Side-chain changes in a minibinder for the zinc uptake regulation protein

The target, the zinc uptake regulation protein or one domain of it: MQRMTRQRAAVSEVLADTEDFRSAQQLHDMLREAGHSVGLATVYRTMQTLAENGDVDVLRNAEGESLFRRCRKQVHHHHLVCRVCGRTVELDAGIVEQWAAEVGQSHGFVDVEHTAELFGTCAECTAAGAVGTRDA

The starting design, a minibinder of 66 residues: SSEEKRRLAERMIEFFMRKAEKNGFKDFYNFLLKKKKNLSPDAALDFLEELGEDDYEEFEAELAAQ

Predicted complex (target, then binder):
């Protein structure tokens, strides 16, 4: 119990240091650089528990790997994410939400849900000569 | 010895893979699978160094429980 609380606090600390999405491996690296001794298996497990509890935002990249960020209070969440550095732009996708609701209504569905995430290469990474692959 | 460490890493990878698969930890499972496929002595040492005391305690608790 107390060990789980301490480990969760350490993870929360490093998540608060960025607005970008990070993998469990990247979070483990950040924890070690911050002086925490949390083990890699524990980081993977901790991140899944936080995601299941709704305590962090989760994206999946093209390889199907989960990326994590501190939870934000917003009604609608769509993201444009750099596949090279993880830079994230919050999007307002009201047109997509409206379209999804209209499609659902026209077929008699209620409580329609959707997800929409965009991946690309940001201007800074492009200027640095980096080229992210959509399948990498 | 480096062979003892490689054997330990192999056992720990298999233990964590079984737990990850059972509990649906897909990201960790895929990481472990990649490590298993390329488990050189150097890779084994790297893996063991990435584990923390908490990870080792979990493994030892499983061995004691049989």
């Amino acid at each position: 119990m107390q060990r789980m609380t301490r480990q969760r606090a350490a993870v929360s600390e490093v998540l608060a240091d960025t607005e970008d999405f990070r993998s469990a491996q990247q979070l483990h690296d950040m924890l070690r650089e911050a002086g925490h001794s949390v083990g890699l298996a524990t980081v993977y497990r901790t991140m899944q528990t936080l995601a299941e509890n709704g305590d962090v935002d989760v994206l999946r990249n093209a390889e199907g790997e989960s990326l994590f960020r501190r939870c934000r209070k917003q009604v609608h969440h769509h993201h444009l994410v750099c596949r090279v550095c993880g830079r994230t732009v919050e999007l307002d996708a009201g047109i997509v939400e409206q379209w999804a609701a209209e499609v659902g209504q026209s077929h008699g569905f209620v409580d329609v849900e959707h997800t929409a995430e965009l991946f690309g290469t940001c201007a800074e990474c492009t200027a640095a000569g980096a080229v992210g692959t959509r399948d990498a | 010895s480096s062979e003892e460490k490689r054997r330990l890493a192999e056992r720990m990878i298999e233990f964590f893979m079984r737990k990850a698969e059972k509990n649906g930890f897909k990201d960790f499972y895929n990481f472990l699978l990649k490590k298993k496929k390329n488990l050189s002595p150097d890779a084994a040492l790297d893996f063991l160094e990435e584990l923390g005391e908490d990870d080792y305690e979990e493994f030892e608790a499983e061995l004691a429980a049989q």

The site on the target includes a helix carrying L40, A41, T42, Y44, R45 and Q48, and the loop that leads into it through G39. Other helices contribute R3, Q7, Q25, H28 and R32, and a strand brings in E65 and S66. Every structure and outcome here is a computed prediction, and none comes from an assay. Each round changes the working design, the best so far, which at first is the starting design.

Problem. Is the variant with G24->H and E57->L a predicted improvement over the working design?

Solution. No, it is a large step backward. The binder's G24, in a loop, only grazes the target's Q48, while its E57, in the fourth helix, forms a salt bridge with the target's R3. The variant cannot be placed reliably on the target. Leucine cannot make that bridge, and histidine may strain a loop suited to glycine, but we cannot tell which change is responsible.

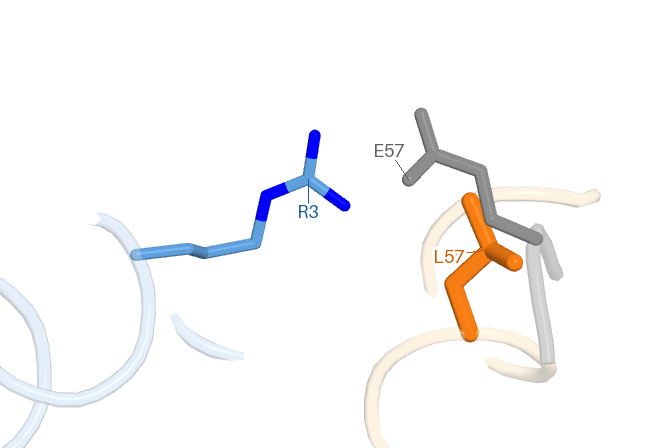
E57->L beside the target's R3, laid onto the earlier design's pose, with the old side chain gray, the new one orange and target residues blue. Only one of the repeated predictions is pictured each time, with dashes for its possible hydrogen bonds; the text goes by what most predictions agree on, which may be fewer bonds.

Problem. Does E58->T make this a weaker binder in the prediction?

Solution. Yes, much weaker. E58, also in the binder's fourth helix, pairs with the target's R45, and with threonine no dependable binding mode emerges. Threonine is short, uncharged and less comfortable in a helix, so the loss probably reflects the missing salt bridge and perhaps a less stable helix.

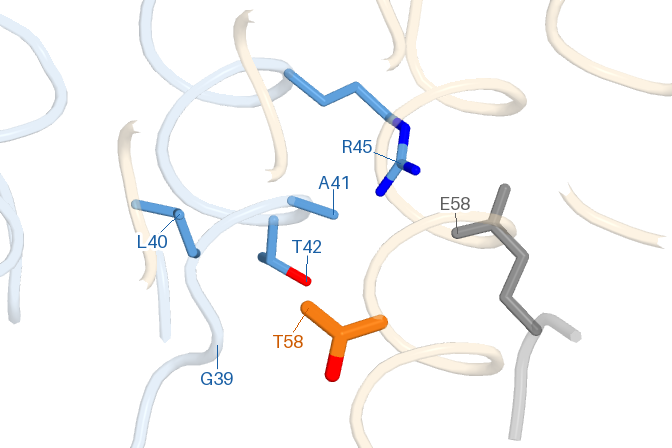
E58->T laid onto the earlier pose, with the target's R45 and G39 through T42.

Problem. If the binder carried D27->S, would its modelled binding get stronger?

Solution. No, it would weaken sharply. D27, in the binder's second helix, lies against the target's Y44 and E65 and hydrogen-bonds to both the backbone and side chain of its S66. The serine variant's position is uncertain. A single short hydroxyl presumably cannot replace the reach and the paired oxygens of a carboxylate.

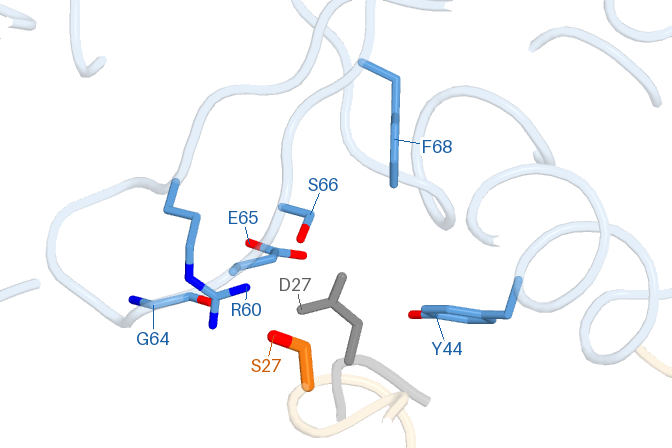
D27->S laid onto the earlier pose, with target residues including Y44, E65 and S66.

Problem. How does F28->R look for predicted binding?

Solution. Very poor: binding deteriorates greatly. The binder's F28, in the second helix, rests its ring on the target's A41 and Y44. With arginine the model finds no convincing complex. A flexible, charged chain is likely a bad substitute on this largely nonpolar patch.

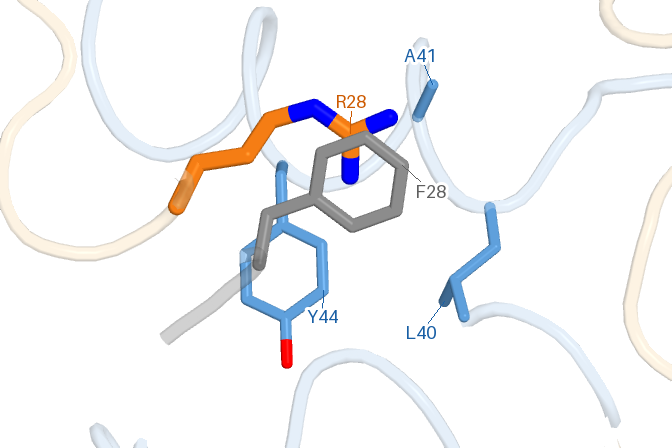
F28->R with the target's L40, A41 and Y44.

Problem. Say whether F16->I is expected to hurt or help binding.

Solution. It hurts badly. F16 reaches from the binder's first helix to the target's A41, and the isoleucine variant has no trustworthy placement. Both side chains are hydrophobic, so size and shape seem to matter. Alanine protrudes very little, and the shorter, branched isoleucine may fail to reach it.

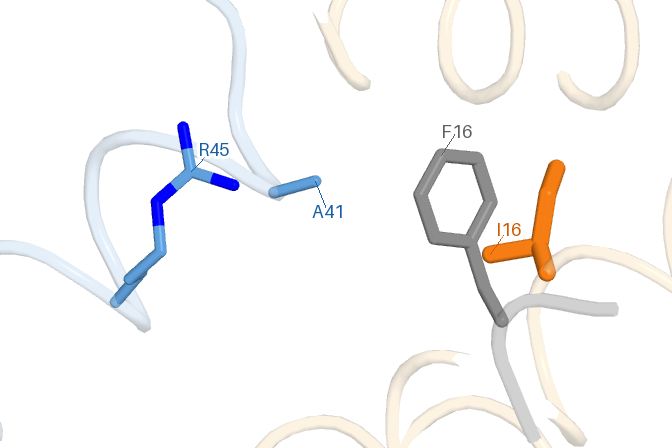
F16->I with the target's A41 and R45.

Problem. Is the F31->Y variant a computed improvement over the working design?

Solution. No, it is on par. The binder's F31, in the second helix, contacts the target's L40. Tyrosine keeps that contact and also touches the target's Y44. The ring appears to do the useful work, with the hydroxyl merely tolerated, and F31 stays.

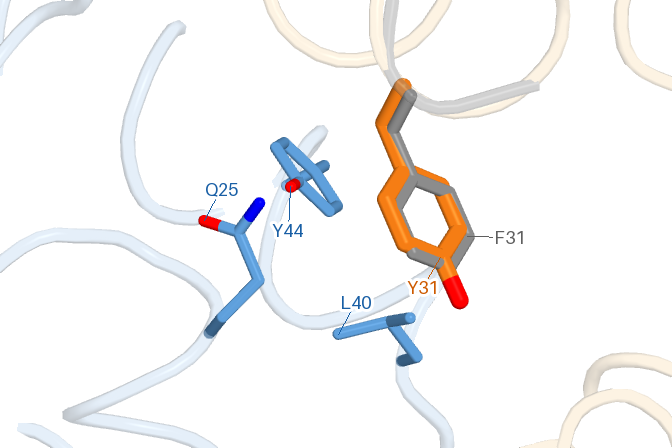
F31->Y with the target's Q25, L40 and Y44.

Problem. Does D55->V weaken the binder's predicted hold on the target?

Solution. Yes, greatly. D55, in the binder's fourth helix, sits against the target's G39 and A41 and hydrogen-bonds to the backbone of L40, A41 and T42, as well as to the T42 side chain. The first turn of a helix exposes backbone NH groups, which a carboxylate is well suited to cap. Valine cannot accept these bonds, which probably explains why the variant finds no settled position.

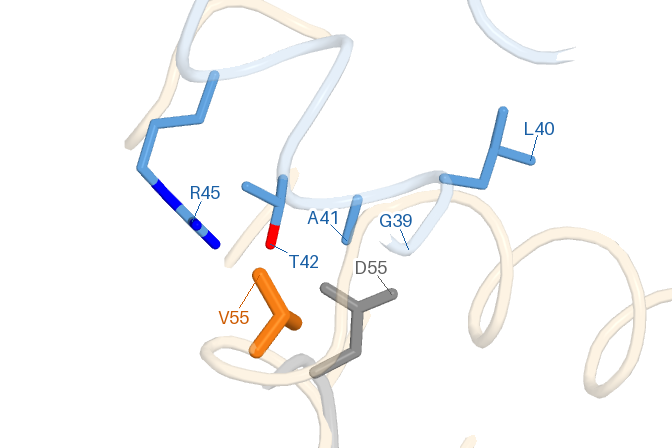
D55->V laid onto the earlier pose, with the target's G39 through T42 and R45.

Problem. If the binder carried F31->E, would we expect its binding to get stronger?

Solution. No, it would weaken instead. Glutamate touches the target's Y44 but gives up the contact with L40, and it brings a negative charge near the target's E65. Lost hydrophobic contact and repulsion may both contribute, and the tolerated tyrosine has neither drawback.

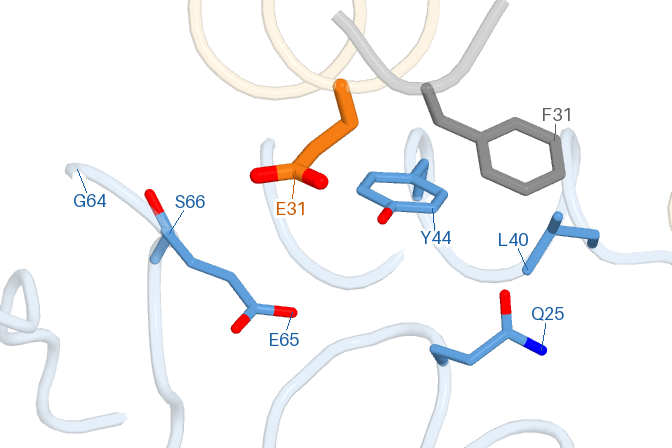
F31->E with target residues including L40, Y44 and E65.

Problem. How does the binder's F28->H look for modelled binding?

Solution. Poor: binding deteriorates, though less than with arginine. Phenylalanine covers the target's A41 and Y44, while the histidine variant cannot be located with any assurance. Histidine keeps a flat ring, but it may be too small and polar for this patch.

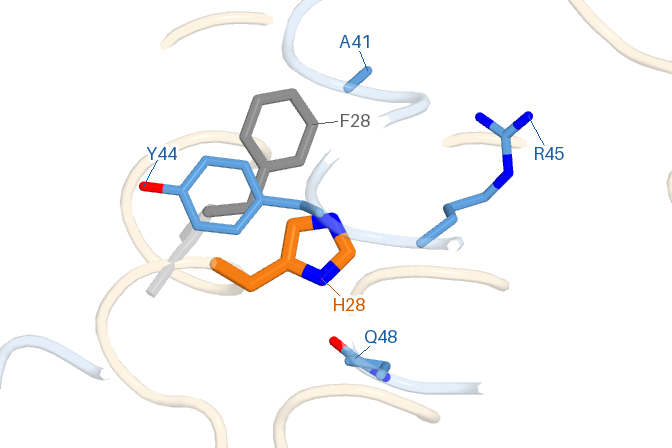
F28->H with the target's A41, Y44, R45 and Q48.

Problem. Say whether E50->Q hurts or helps predicted binding.

Solution. It helps. E50, in the binder's third helix, leans on the target's H28 and L40, and its backbone hydrogen-bonds to H28 and to the L40 backbone. Q50 keeps all of this and adds a hydrogen bond from its backbone to the target's R32. Since the new bond does not use the side chain, the benefit may be indirect, through a small shift or the removal of a charge with no salt-bridge partner. Q50 joins the working design.

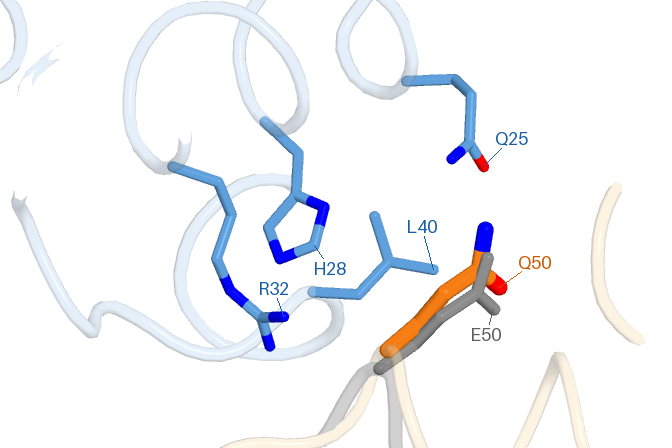
E50->Q with the target's Q25, H28, R32 and L40.

Problem. Is the F28->V variant a predicted improvement over the working design?

Solution. No, it is a big step backward, with no credible arrangement on the target. Valine is nonpolar but probably too small to span the target's A41 and Y44 as phenylalanine does. Together with arginine and histidine, it suggests that the position needs a large hydrophobic ring.

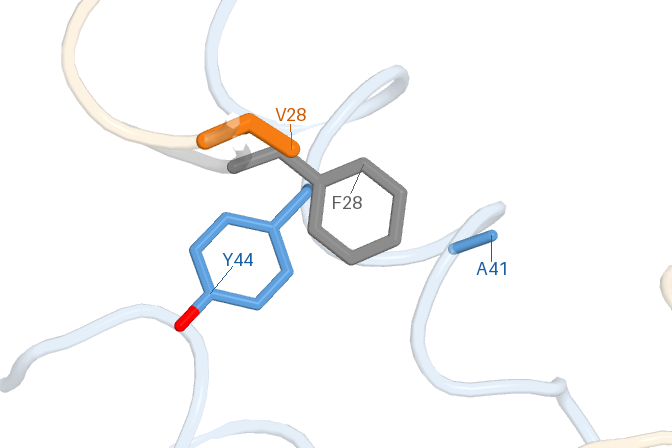
F28->V laid onto the earlier pose, with the target's A41 and Y44.

Problem. Does F16->W make this a weaker binder, as computed?

Solution. No, binding is essentially unchanged. Tryptophan meets the target's A41 just as phenylalanine does. Set beside isoleucine, this suggests that an aromatic ring supplies the necessary reach and that extra bulk adds nothing. The working design keeps F16.

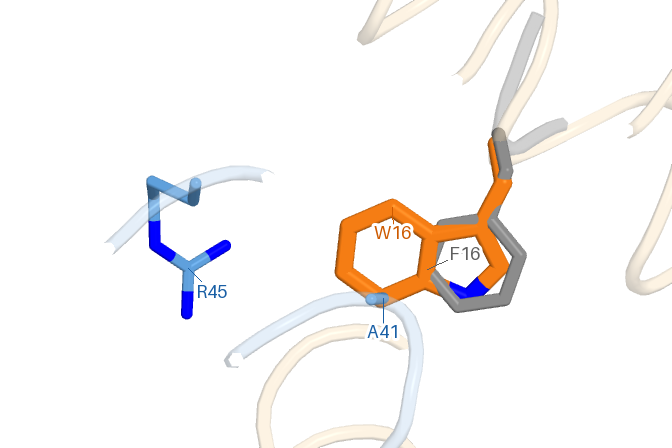
F16->W with the target's A41 and R45.

Problem. If the binder carried F25->E and E60->D, would its predicted binding get stronger?

Solution. No, it would weaken. F25, in the loop after the binder's first helix, lies along the target's R45 and Q48. Glutamate retains both contacts and gains a salt bridge with R45. The binder's position 60, in the fourth helix, has no lasting contact with the target before or after. The contacts do not explain the decline, and we cannot assign it to either change. A new salt bridge evidently does not guarantee a gain.

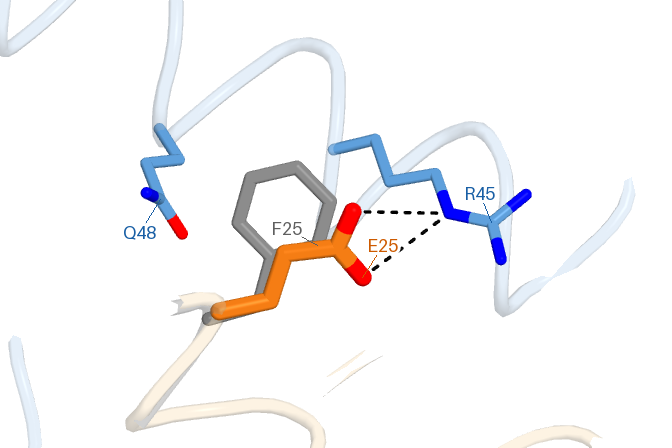
F25->E with the target's R45 and Q48.

Problem. How does D55->E look for expected binding?

Solution. Very poor: binding falls steeply, and the position of the binder becomes uncertain. Glutamate has the same charge as aspartate but is one carbon longer, which likely carries its carboxylate past the backbone of the target's L40, A41 and T42. With valine in mind, we infer that both the chemistry and the length matter.

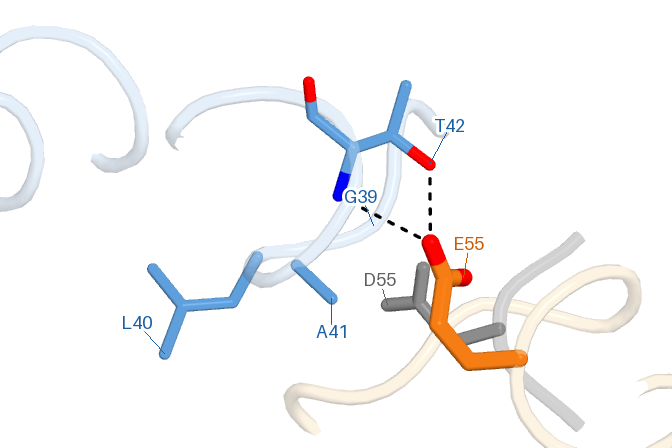
D55->E with the target's G39, L40, A41 and T42.

Problem. Say whether G52->N hurts or helps binding in the model.

Solution. It hurts severely. G52, in the loop before the binder's fourth helix, just brushes the target's R32, S37, G39 and L40. The asparagine variant yields no reliable complex. There may be no room for a side chain here, or the turn may depend on glycine's flexibility.

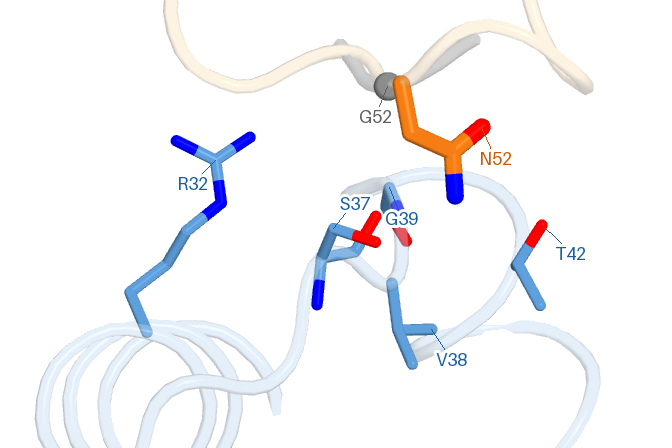
G52->N laid onto the earlier pose, with target residues including R32, S37 and G39.

Problem. Is the F25->N variant a predicted improvement over the working design?

Solution. Yes, an improvement. Asparagine gives up the ring's contact with the target's R45, stays against Q48, and hydrogen-bonds to Q48 and to the backbone of Y44. The backbone of the binder's N23 also gains a hydrogen bond to Q48. A short, neutral amide seems to suit this polar spot, making bonds that neither phenylalanine nor glutamate makes. N25 is carried forward.

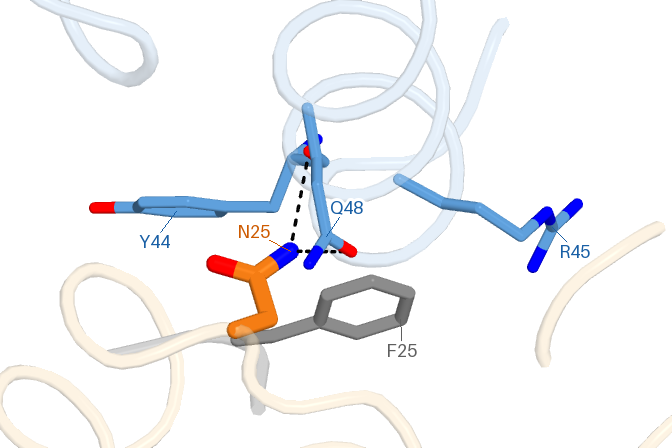
F25->N with the target's Y44, R45 and Q48.

Problem. Do K26->V and E49->D together make this a weaker binder in the prediction?

Solution. No, a stronger one. Position 26, in the binder's second helix, stays out of regular contact with the target as either lysine or valine. In the third helix, E49 only skims the target's R32, whereas D49 hydrogen-bonds to it through its backbone. That bond may contribute, but neither change is tested alone, so the credit belongs to the pair. Both enter the working design.

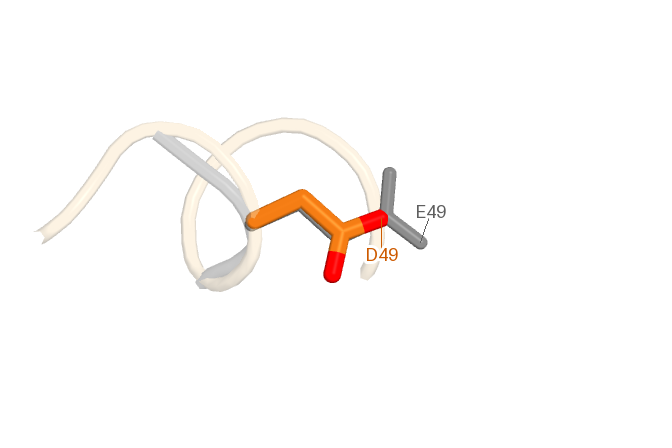
E49->D, with no target residue close enough to be drawn.

Problem. If the binder carried L51->M, would its computed binding get stronger?

Solution. No, it would weaken a great deal. L51, in the binder's loop beside G52, makes only glancing contact with the target's G39, L40 and A41, and the methionine variant has no well-defined placement. Such light contacts do not explain so large a loss. Perhaps leucine's branched shape supports the loop itself.

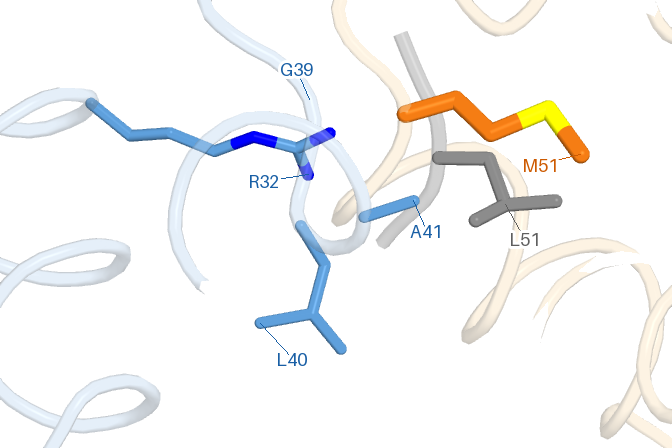
L51->M laid onto the earlier pose, with the target's R32, G39, L40 and A41.

The best design overall carries F25->N, K26->V, E49->D and E50->Q. It is predicted to bind far better than the starting design, and its interface is modelled with confidence. Its sequence is: SSEEKRRLAERMIEFFMRKAEKNGNVDFYNFLLKKKKNLSPDAALDFLDQLGEDDYEEFEAELAAQ

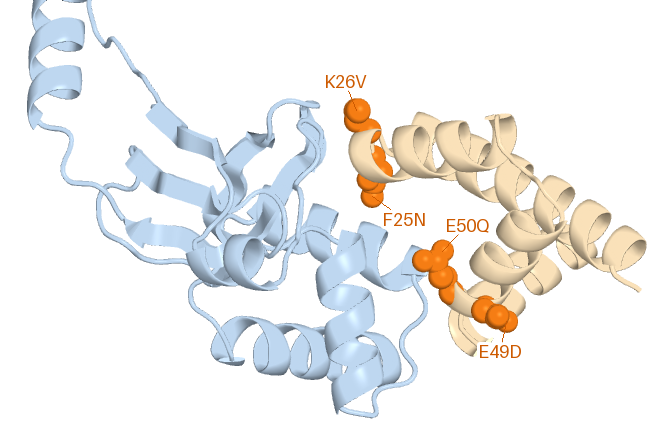
The final complex, with the target pale blue, the binder pale orange and the side chains that differ from the start as orange spheres.

So what does this target want from a binder? The predictions favor aromatic rings over its L40, A41 and Y44: phenylalanine at binder position 28, phenylalanine or tryptophan at 16, and phenylalanine or tyrosine at 31. Around that patch they favor precisely placed polar groups, with aspartate at 55 capping the target's helix, aspartate at 27 holding its S66, asparagine at 25 meeting its Q48 and Y44 backbone, and glutamate at 58 facing its R45. The binder's D54, which bonds to the target's Q7, T42 and G39, and its E57, which pairs with R3, also carry the modelled interface, though D54 is never changed and E57 never alone.

Near the target's H28 and R32, the predictions favor glutamine at binder position 50, and aspartate at 49 when accompanied by valine at 26. In the final model, the backbone bond to R32 comes from D49 rather than Q50. The predictions argue against small or charged replacements for the three central rings, an acid at binder position 31 beside the target's E65, and even mild-looking substitutions at the binder's L51, G52 and D55.